The binder covers a surface of Thoeris anti-defense 2-like domain-containing protein made mostly of β-strands, where aromatic side chains and exposed backbone groups are joined by arginines and an aspartate from a short helix.

Target sequence: MNIGEAIQALKSGKRVTREGWNGRGMFLILAGGYKVKKADLRAGGPINAEFLESRGLEEMEILPHIDMWTVNAHGRQAYLPGWLASQTDMLSEDWMIVE

Starting binder sequence: GSSSSAFAAAFNFADADFSDPANAEEMLRRFEKVANSESFDGVVESHFGDPEAIRAAYREYKELLKEDPEAFREEFEGSEKGFIMLFLLDLLDP

All structures here are predicted, and every verdict on binding is computed from them rather than measured. Substitutions are always in the binder, and each design is built on and compared with the template, the best design so far.

## Design 1

Problem: Binder Asp93, in the C-terminal loop, forms a backbone-to-backbone hydrogen bond with target Ala43. What does D93G do?

Solution: It is predicted to be tolerated, and the template stays. A backbone bond needs no particular side chain, which may explain this, but the variant's pose is too uncertain to confirm that the bond survives.

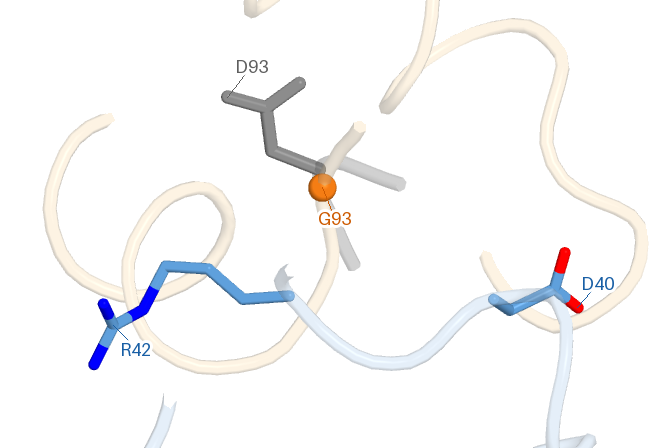
D93G is shown with the old side chain in gray, the new residue in orange, and target Asp40 and Arg42 in blue. Throughout, dashed lines are the polar contacts of just the one model drawn; a bond that most other predictions lack is treated as absent in the text.

## Design 2

Problem: In binder helix 6, Glu80 forms a salt bridge with target Arg15 and, like Phe83, rests against target Trp69. Binder Phe87 grazes target Tyr34, while Leu91 contacts target Tyr34, Val36 and the Arg42 backbone. How does E80Q+F83M+F87D+L91F fare?

Solution: It comes out behind in the prediction, with no reliable pose. Placing aspartate near an aromatic surface could be costly, though no substitution is isolated.

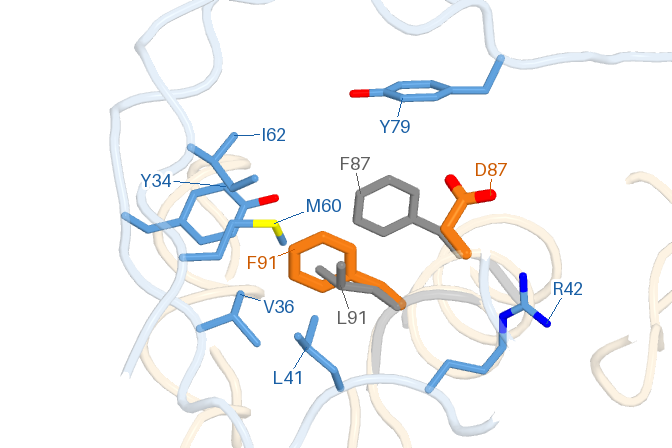
L91F and F87D are overlaid on the template's pose near target Tyr34, Val36, Arg42 and Tyr79.

## Design 3

Problem: Binder Ser39 hydrogen-bonds to target Lys37 and Asp40, and binder Ser46 to the backbone of target Gly32 and Gly33. Binder Phe48 meets target Tyr79, and Leu92 lies against target Val36 and Asp40. What follows from S39A+S46R+F48G+L92Y?

Solution: The set is predicted to be damaging, and its contacts are unresolved. Helix 3 gives up hydroxyls and an aromatic ring together, and any of these losses might matter.

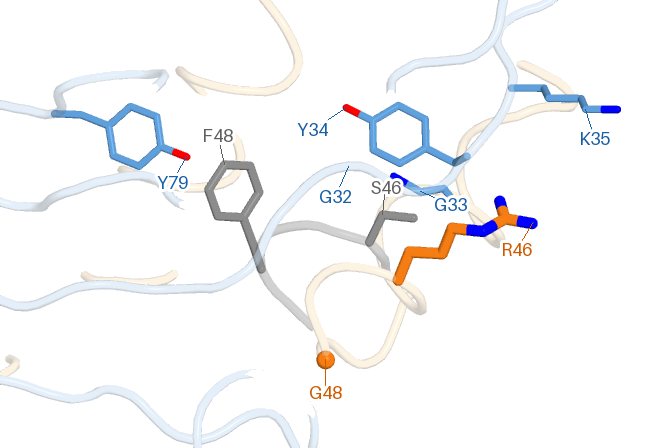
S46R and F48G appear with target Gly32, Gly33, Tyr34 and Tyr79.

## Design 4

Problem: Binder Ser39 bonds to target Asp40 and the Lys37 backbone, while binder Glu80 pairs with target Arg15. What is the effect of S39N+E80K?

Solution: This design comes out behind in the prediction and cannot be placed with confidence. Asparagine may not fit the serine's close hydrogen bonds, but its effect cannot be separated from the charge reversal.

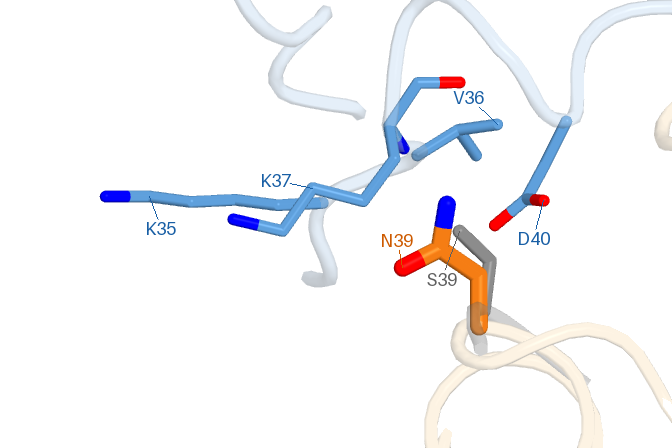
S39N is laid onto the template's pose beside target Val36, Lys37 and Asp40.

## Design 5

Problem: In the binder's loops, Ser37 touches target Asp40, Ser79 brushes target Trp69, and Asp93 bonds to the target's Ala43 backbone. Binder Glu80 pairs with target Arg15. How does S37A+S79G+E80D+D93E compare?

Solution: Although each change is chemically modest, together they are predicted to be damaging. No dependable pose emerges, so contacts do not explain the result.

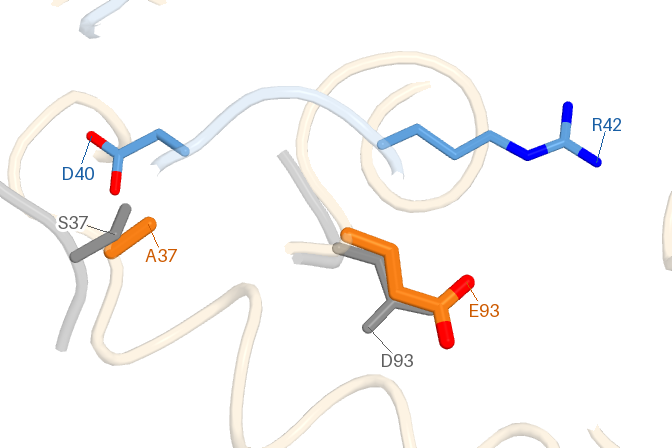
D93E and S37A are drawn with target Asp40 and Arg42.

## Design 6

Problem: Gly78 in binder helix 5 skims target Trp69 and Gln77. Asp90 in helix 6 holds target Arg42 through a salt bridge and a backbone hydrogen bond. What happens with G78A+D90E?

Solution: The pair comes out level in the prediction and is not kept. Ala78 has no steady target contact, Glu90 preserves both links, and binder Asp93 gains contact with target Arg42. Either acid apparently suits this arginine.

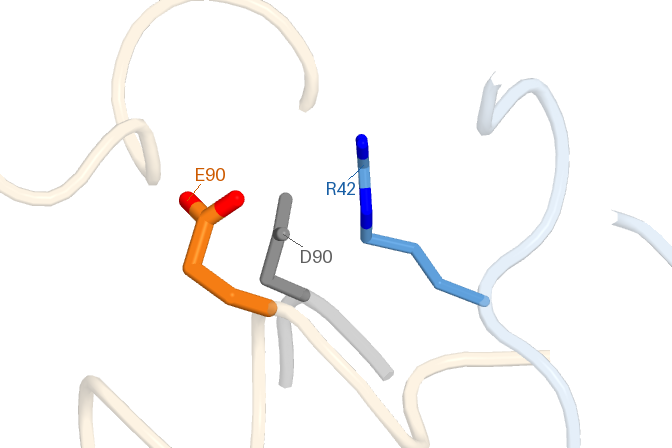
D90E is shown with target Arg42.

## Design 7

Problem: Binder Asp90 pairs with target Arg42, and neighboring Leu91 sits against target Tyr34 and Val36 while bonding to the Arg42 backbone. What does D90F+L91N do?

Solution: It is predicted to be damaging, and the pose is uncertain. Removing the charge beside an arginine and the nonpolar side chain beside a hydrophobic patch are both plausible causes.

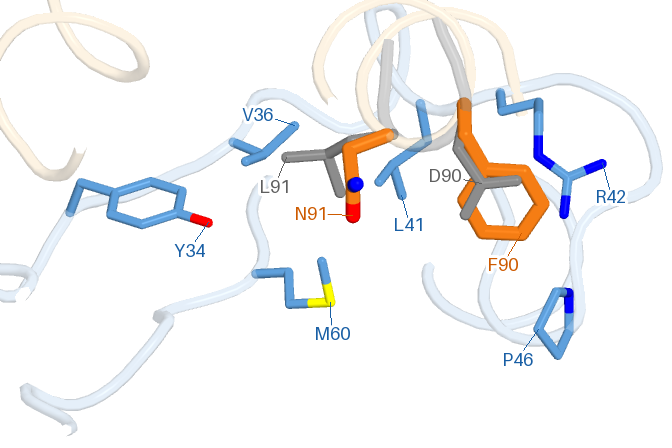
L91N and D90F are overlaid on the template's pose with target Tyr34, Val36 and Arg42.

## Design 8

Problem: Glu77 in binder helix 5 has no lasting contact with the target, and binder Phe83 leans on target Trp69. How does E77Y+F83A fare?

Solution: It comes out ahead in the prediction and becomes the template. Tyr77 lies along target Arg76, hydrogen-bonds to it, and pairs backbones with target Gln77. Ala83 touches target Trp69 and Gln77. Binder His47, Ile84 and Phe87 gain contacts with target Tyr79, Trp69 and Pro81, respectively. Tyrosine may supply an anchor while the smaller alanine lets helix 6 settle closer, but neither is tested alone.

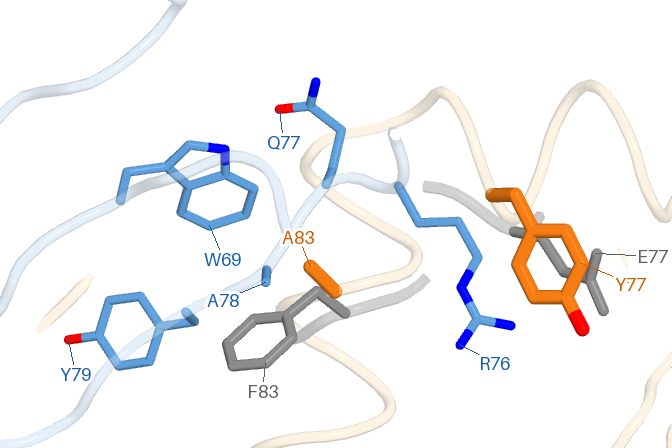
F83A and E77Y appear with target Trp69, Arg76 and Gln77.

## Design 9

Problem: Binder Glu80 forms a salt bridge with target Arg15 and touches target Trp69. What does E80K do alone?

Solution: The reversal is predicted to be tolerated, leaving the template unchanged. Lys80 lies against target Phe27 and Trp69 but brings its positive charge near Arg15, and binder Phe48 loses contact with target Ile29. Packing along the lysine's long chain may offset the repulsion.

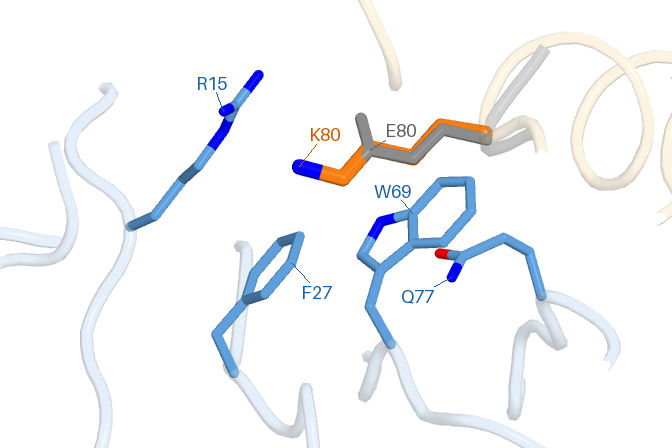
E80K is drawn among target Arg15, Phe27, Trp69 and Gln77.

## Design 10

Problem: Ser37, in the loop before binder helix 3, sits against target Asp40. What follows from S37Y?

Solution: The design comes out far behind in the prediction, with no trustworthy pose. This substitution alone is responsible, probably because a bulky ring cannot fit where the loop approaches Asp40.

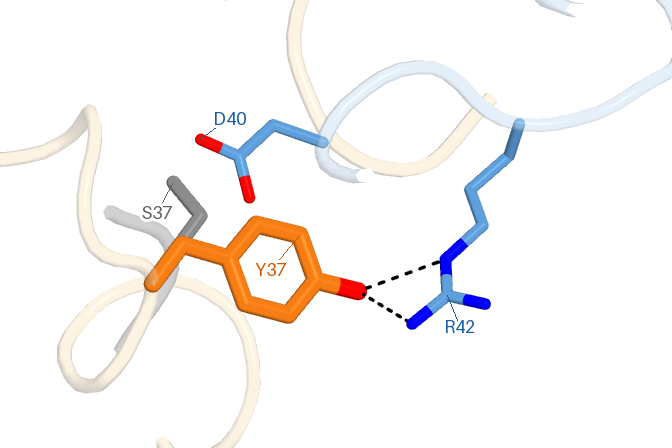
S37Y is shown with target Asp40 and Arg42.

## Design 11

Problem: Binder Ser39 and Leu92 both contact target Val36 and Asp40, and the serine hydrogen-bonds to target Lys37 and Asp40. How does S39N+L92E compare?

Solution: It is predicted to be severely damaging, and the binder's placement is unresolved. Glutamate could repel Asp40, and asparagine could disrupt the serine's bonds. Design 4 also contains S39N, but neither design isolates it.

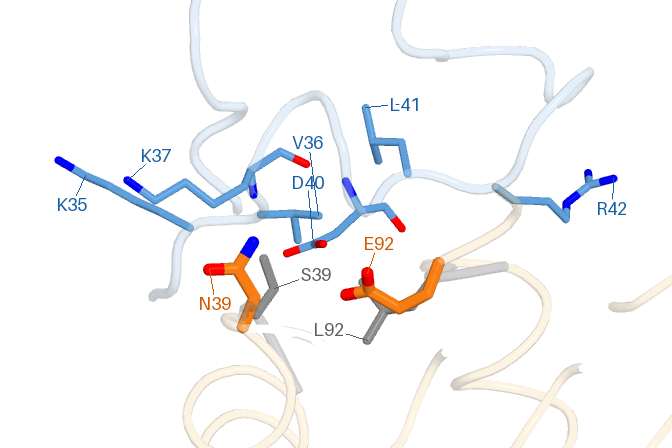
S39N and L92E are laid onto the template's pose near target Val36, Lys37 and Asp40.

## Design 12

Problem: Ala9 in binder helix 1 only just reaches target Ala43. Binder Ser46 nestles against target Gly32 and Tyr34, sharing a backbone bond with the glycine. What happens with A9Y+S46Y?

Solution: The pair comes out far behind in the prediction and yields no reliable contacts. Crowding at position 46, where the backbones meet, is a reasonable guess, although Tyr9 may contribute.

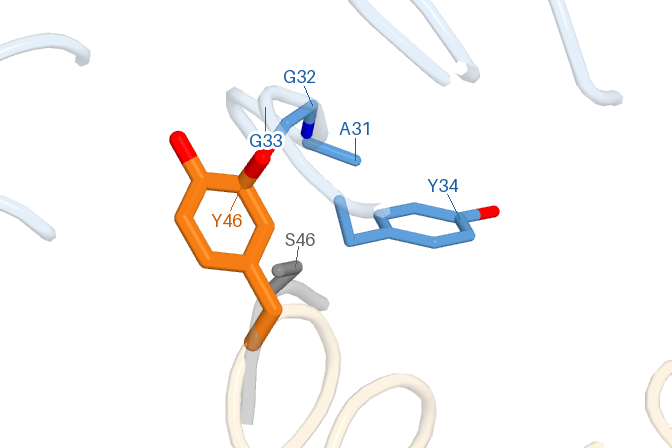
S46Y appears with target Ala31, Gly32, Gly33 and Tyr34.

## Design 13

Problem: Binder Gly42 grazes target Tyr34, and binder Ile84 rests on target Trp69. Ala56 and Lys62 in binder helix 4 make no consistent target contact. What does G42A+A56E+K62R+I84A do?

Solution: The set is predicted to be advantageous and is carried forward. Ala42 and Ala84 only brush Tyr34 and Trp69, respectively, and the helix 4 positions remain uninvolved. Binder His47 gains hydrogen bonds to target Tyr34 and Asp67, and binder Ser46 now bonds to target Gly32 through its side chain instead of its backbone. Binder Phe48 and Leu91 lose contact with target Ile29 and Val36, respectively. A small repositioning may underlie the gain, with no single substitution earning the credit.

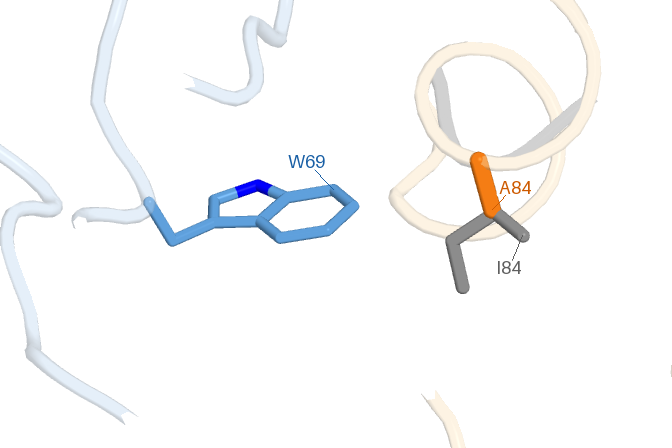
I84A is shown with target Trp69.

## Design 14

Problem: In this template, binder Glu80 pairs with target Arg15 and touches target Phe27 and Trp69. How does E80K fare here?

Solution: It comes out ahead in the prediction and joins the template. Lys80 keeps the aromatic contacts and trades the salt bridge for a hydrogen bond to target Gln77. The same substitution is neutral in Design 9, so the intervening changes probably help its amine reach this partner.

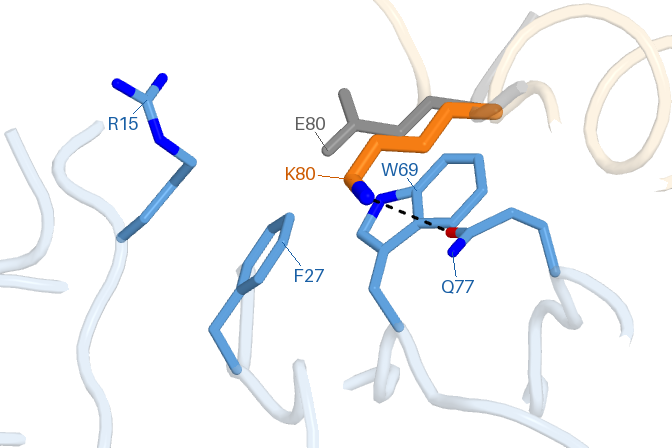
E80K appears with target Arg15, Phe27, Trp69 and Gln77.

## Design 15

Problem: Binder Ser37 touches target Asp40, while binder Asp93 contacts target Arg42 and bonds to the Ala43 backbone. What is the effect of S37T+D93G?

Solution: The pair is predicted to be advantageous, and both are kept. Thr37 retains the contact, Gly93 makes backbone bonds with both Asp40 and Ala43, and binder Pro94 now meets Asp40. Glycine's flexibility may let the tail lie closer. However, D93G alone is neutral in Design 1, so the threonine or the newer template may matter too.

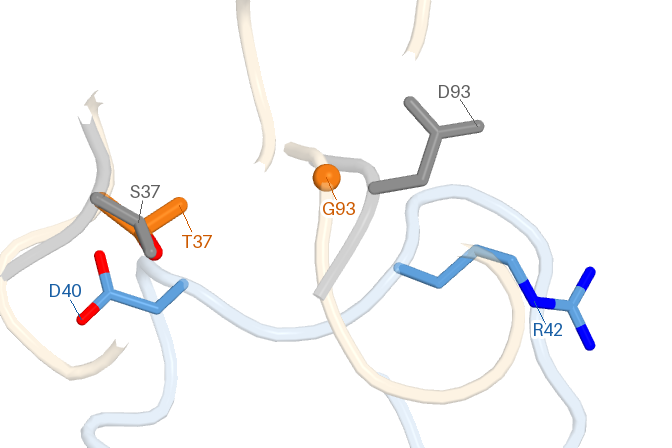
D93G and S37T are drawn with target Asp40 and Arg42.

## Design 16

Problem: Binder Gly78 makes only glancing contact with target Gln77. What does G78R do?

Solution: Arginine is predicted to be tolerated but is not adopted. It too merely skims Gln77, although binder Lys80 gains packing against that residue. The added side chain seems to find little to engage.

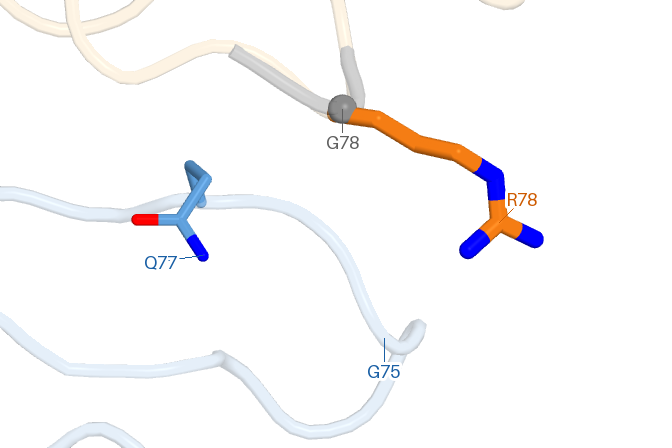
G78R is shown with target Gly75 and Gln77.

## Design 17

Problem: Binder Lys80 lies against target Phe27 and Trp69 and hydrogen-bonds to target Gln77. How does K80M compare?

Solution: Methionine comes out behind in the prediction, so lysine stays. The aromatic contacts survive, but the hydrogen bond disappears, as do binder Tyr77's backbone bond and Ala83's contact with Gln77. The lysine's polar tip likely helps hold this region together.

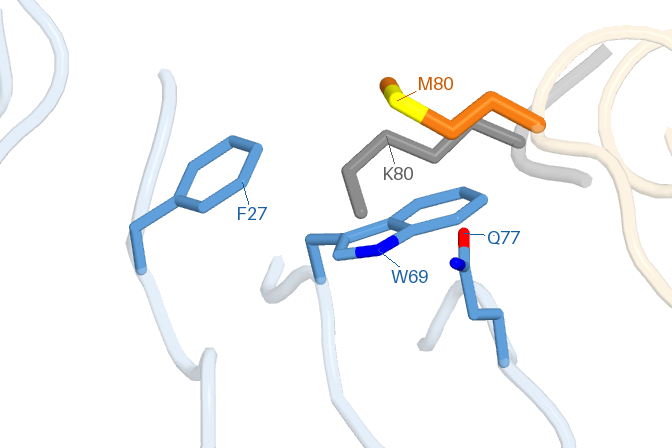
K80M appears with target Phe27, Trp69 and Gln77.

## What the predictions favor

The best overall is Design 15, which comes out far ahead of the start in the prediction and has a confidently modelled interface. It carries S37T+G42A+A56E+K62R+E77Y+E80K+F83A+I84A+D93G.

Final binder sequence: GSSSSAFAAAFNFADADFSDPANAEEMLRRFEKVANTESFDAVVESHFGDPEAIREAYREYRELLKEDPEAFREEFYGSKKGAAMLFLLDLLGP

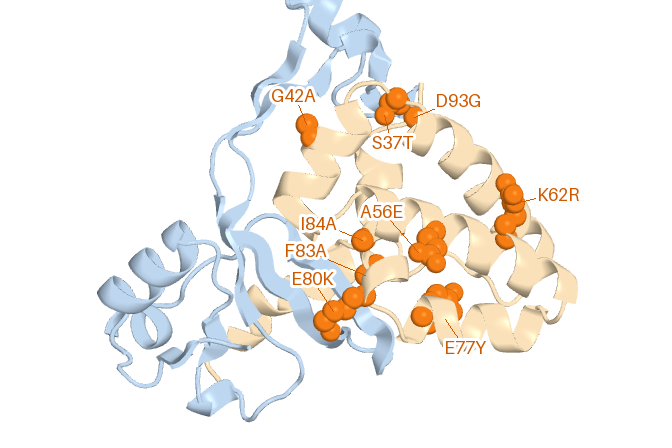
The final complex shows the target in pale blue and the binder in pale orange, with side chains that differ from the start as orange spheres.

Along the target stretch from Gly32 to Asp40, the predictions favor small polar binder residues: threonine or serine at 37, and hydrogen-bonding serines at 39 and 46. Binder His47 bonds to target Tyr34, Asp67 and Tyr79, while binder Val43, Phe48 and Phe87 provide nonpolar cover for the target's aromatic rings.

Around target Trp69, Arg76 and Gln77, the favored binder combines tyrosine at 77, alanines at 83 and 84, and lysine at 80, which in this setting offers both packing and a hydrogen bond. Near target Asp40, Arg42 and Ala43, it has an acid at 90, leucines at 91 and 92, and glycine at 93 making backbone bonds.

The clearest thing to avoid is a bulky ring at binder position 37, followed by methionine in place of Lys80. On the less certain evidence of combined substitutions, the predictions also disfavor larger residues at 39 and 46, acids at 87 and 92, and giving up the acid at 90 together with the leucine at 91.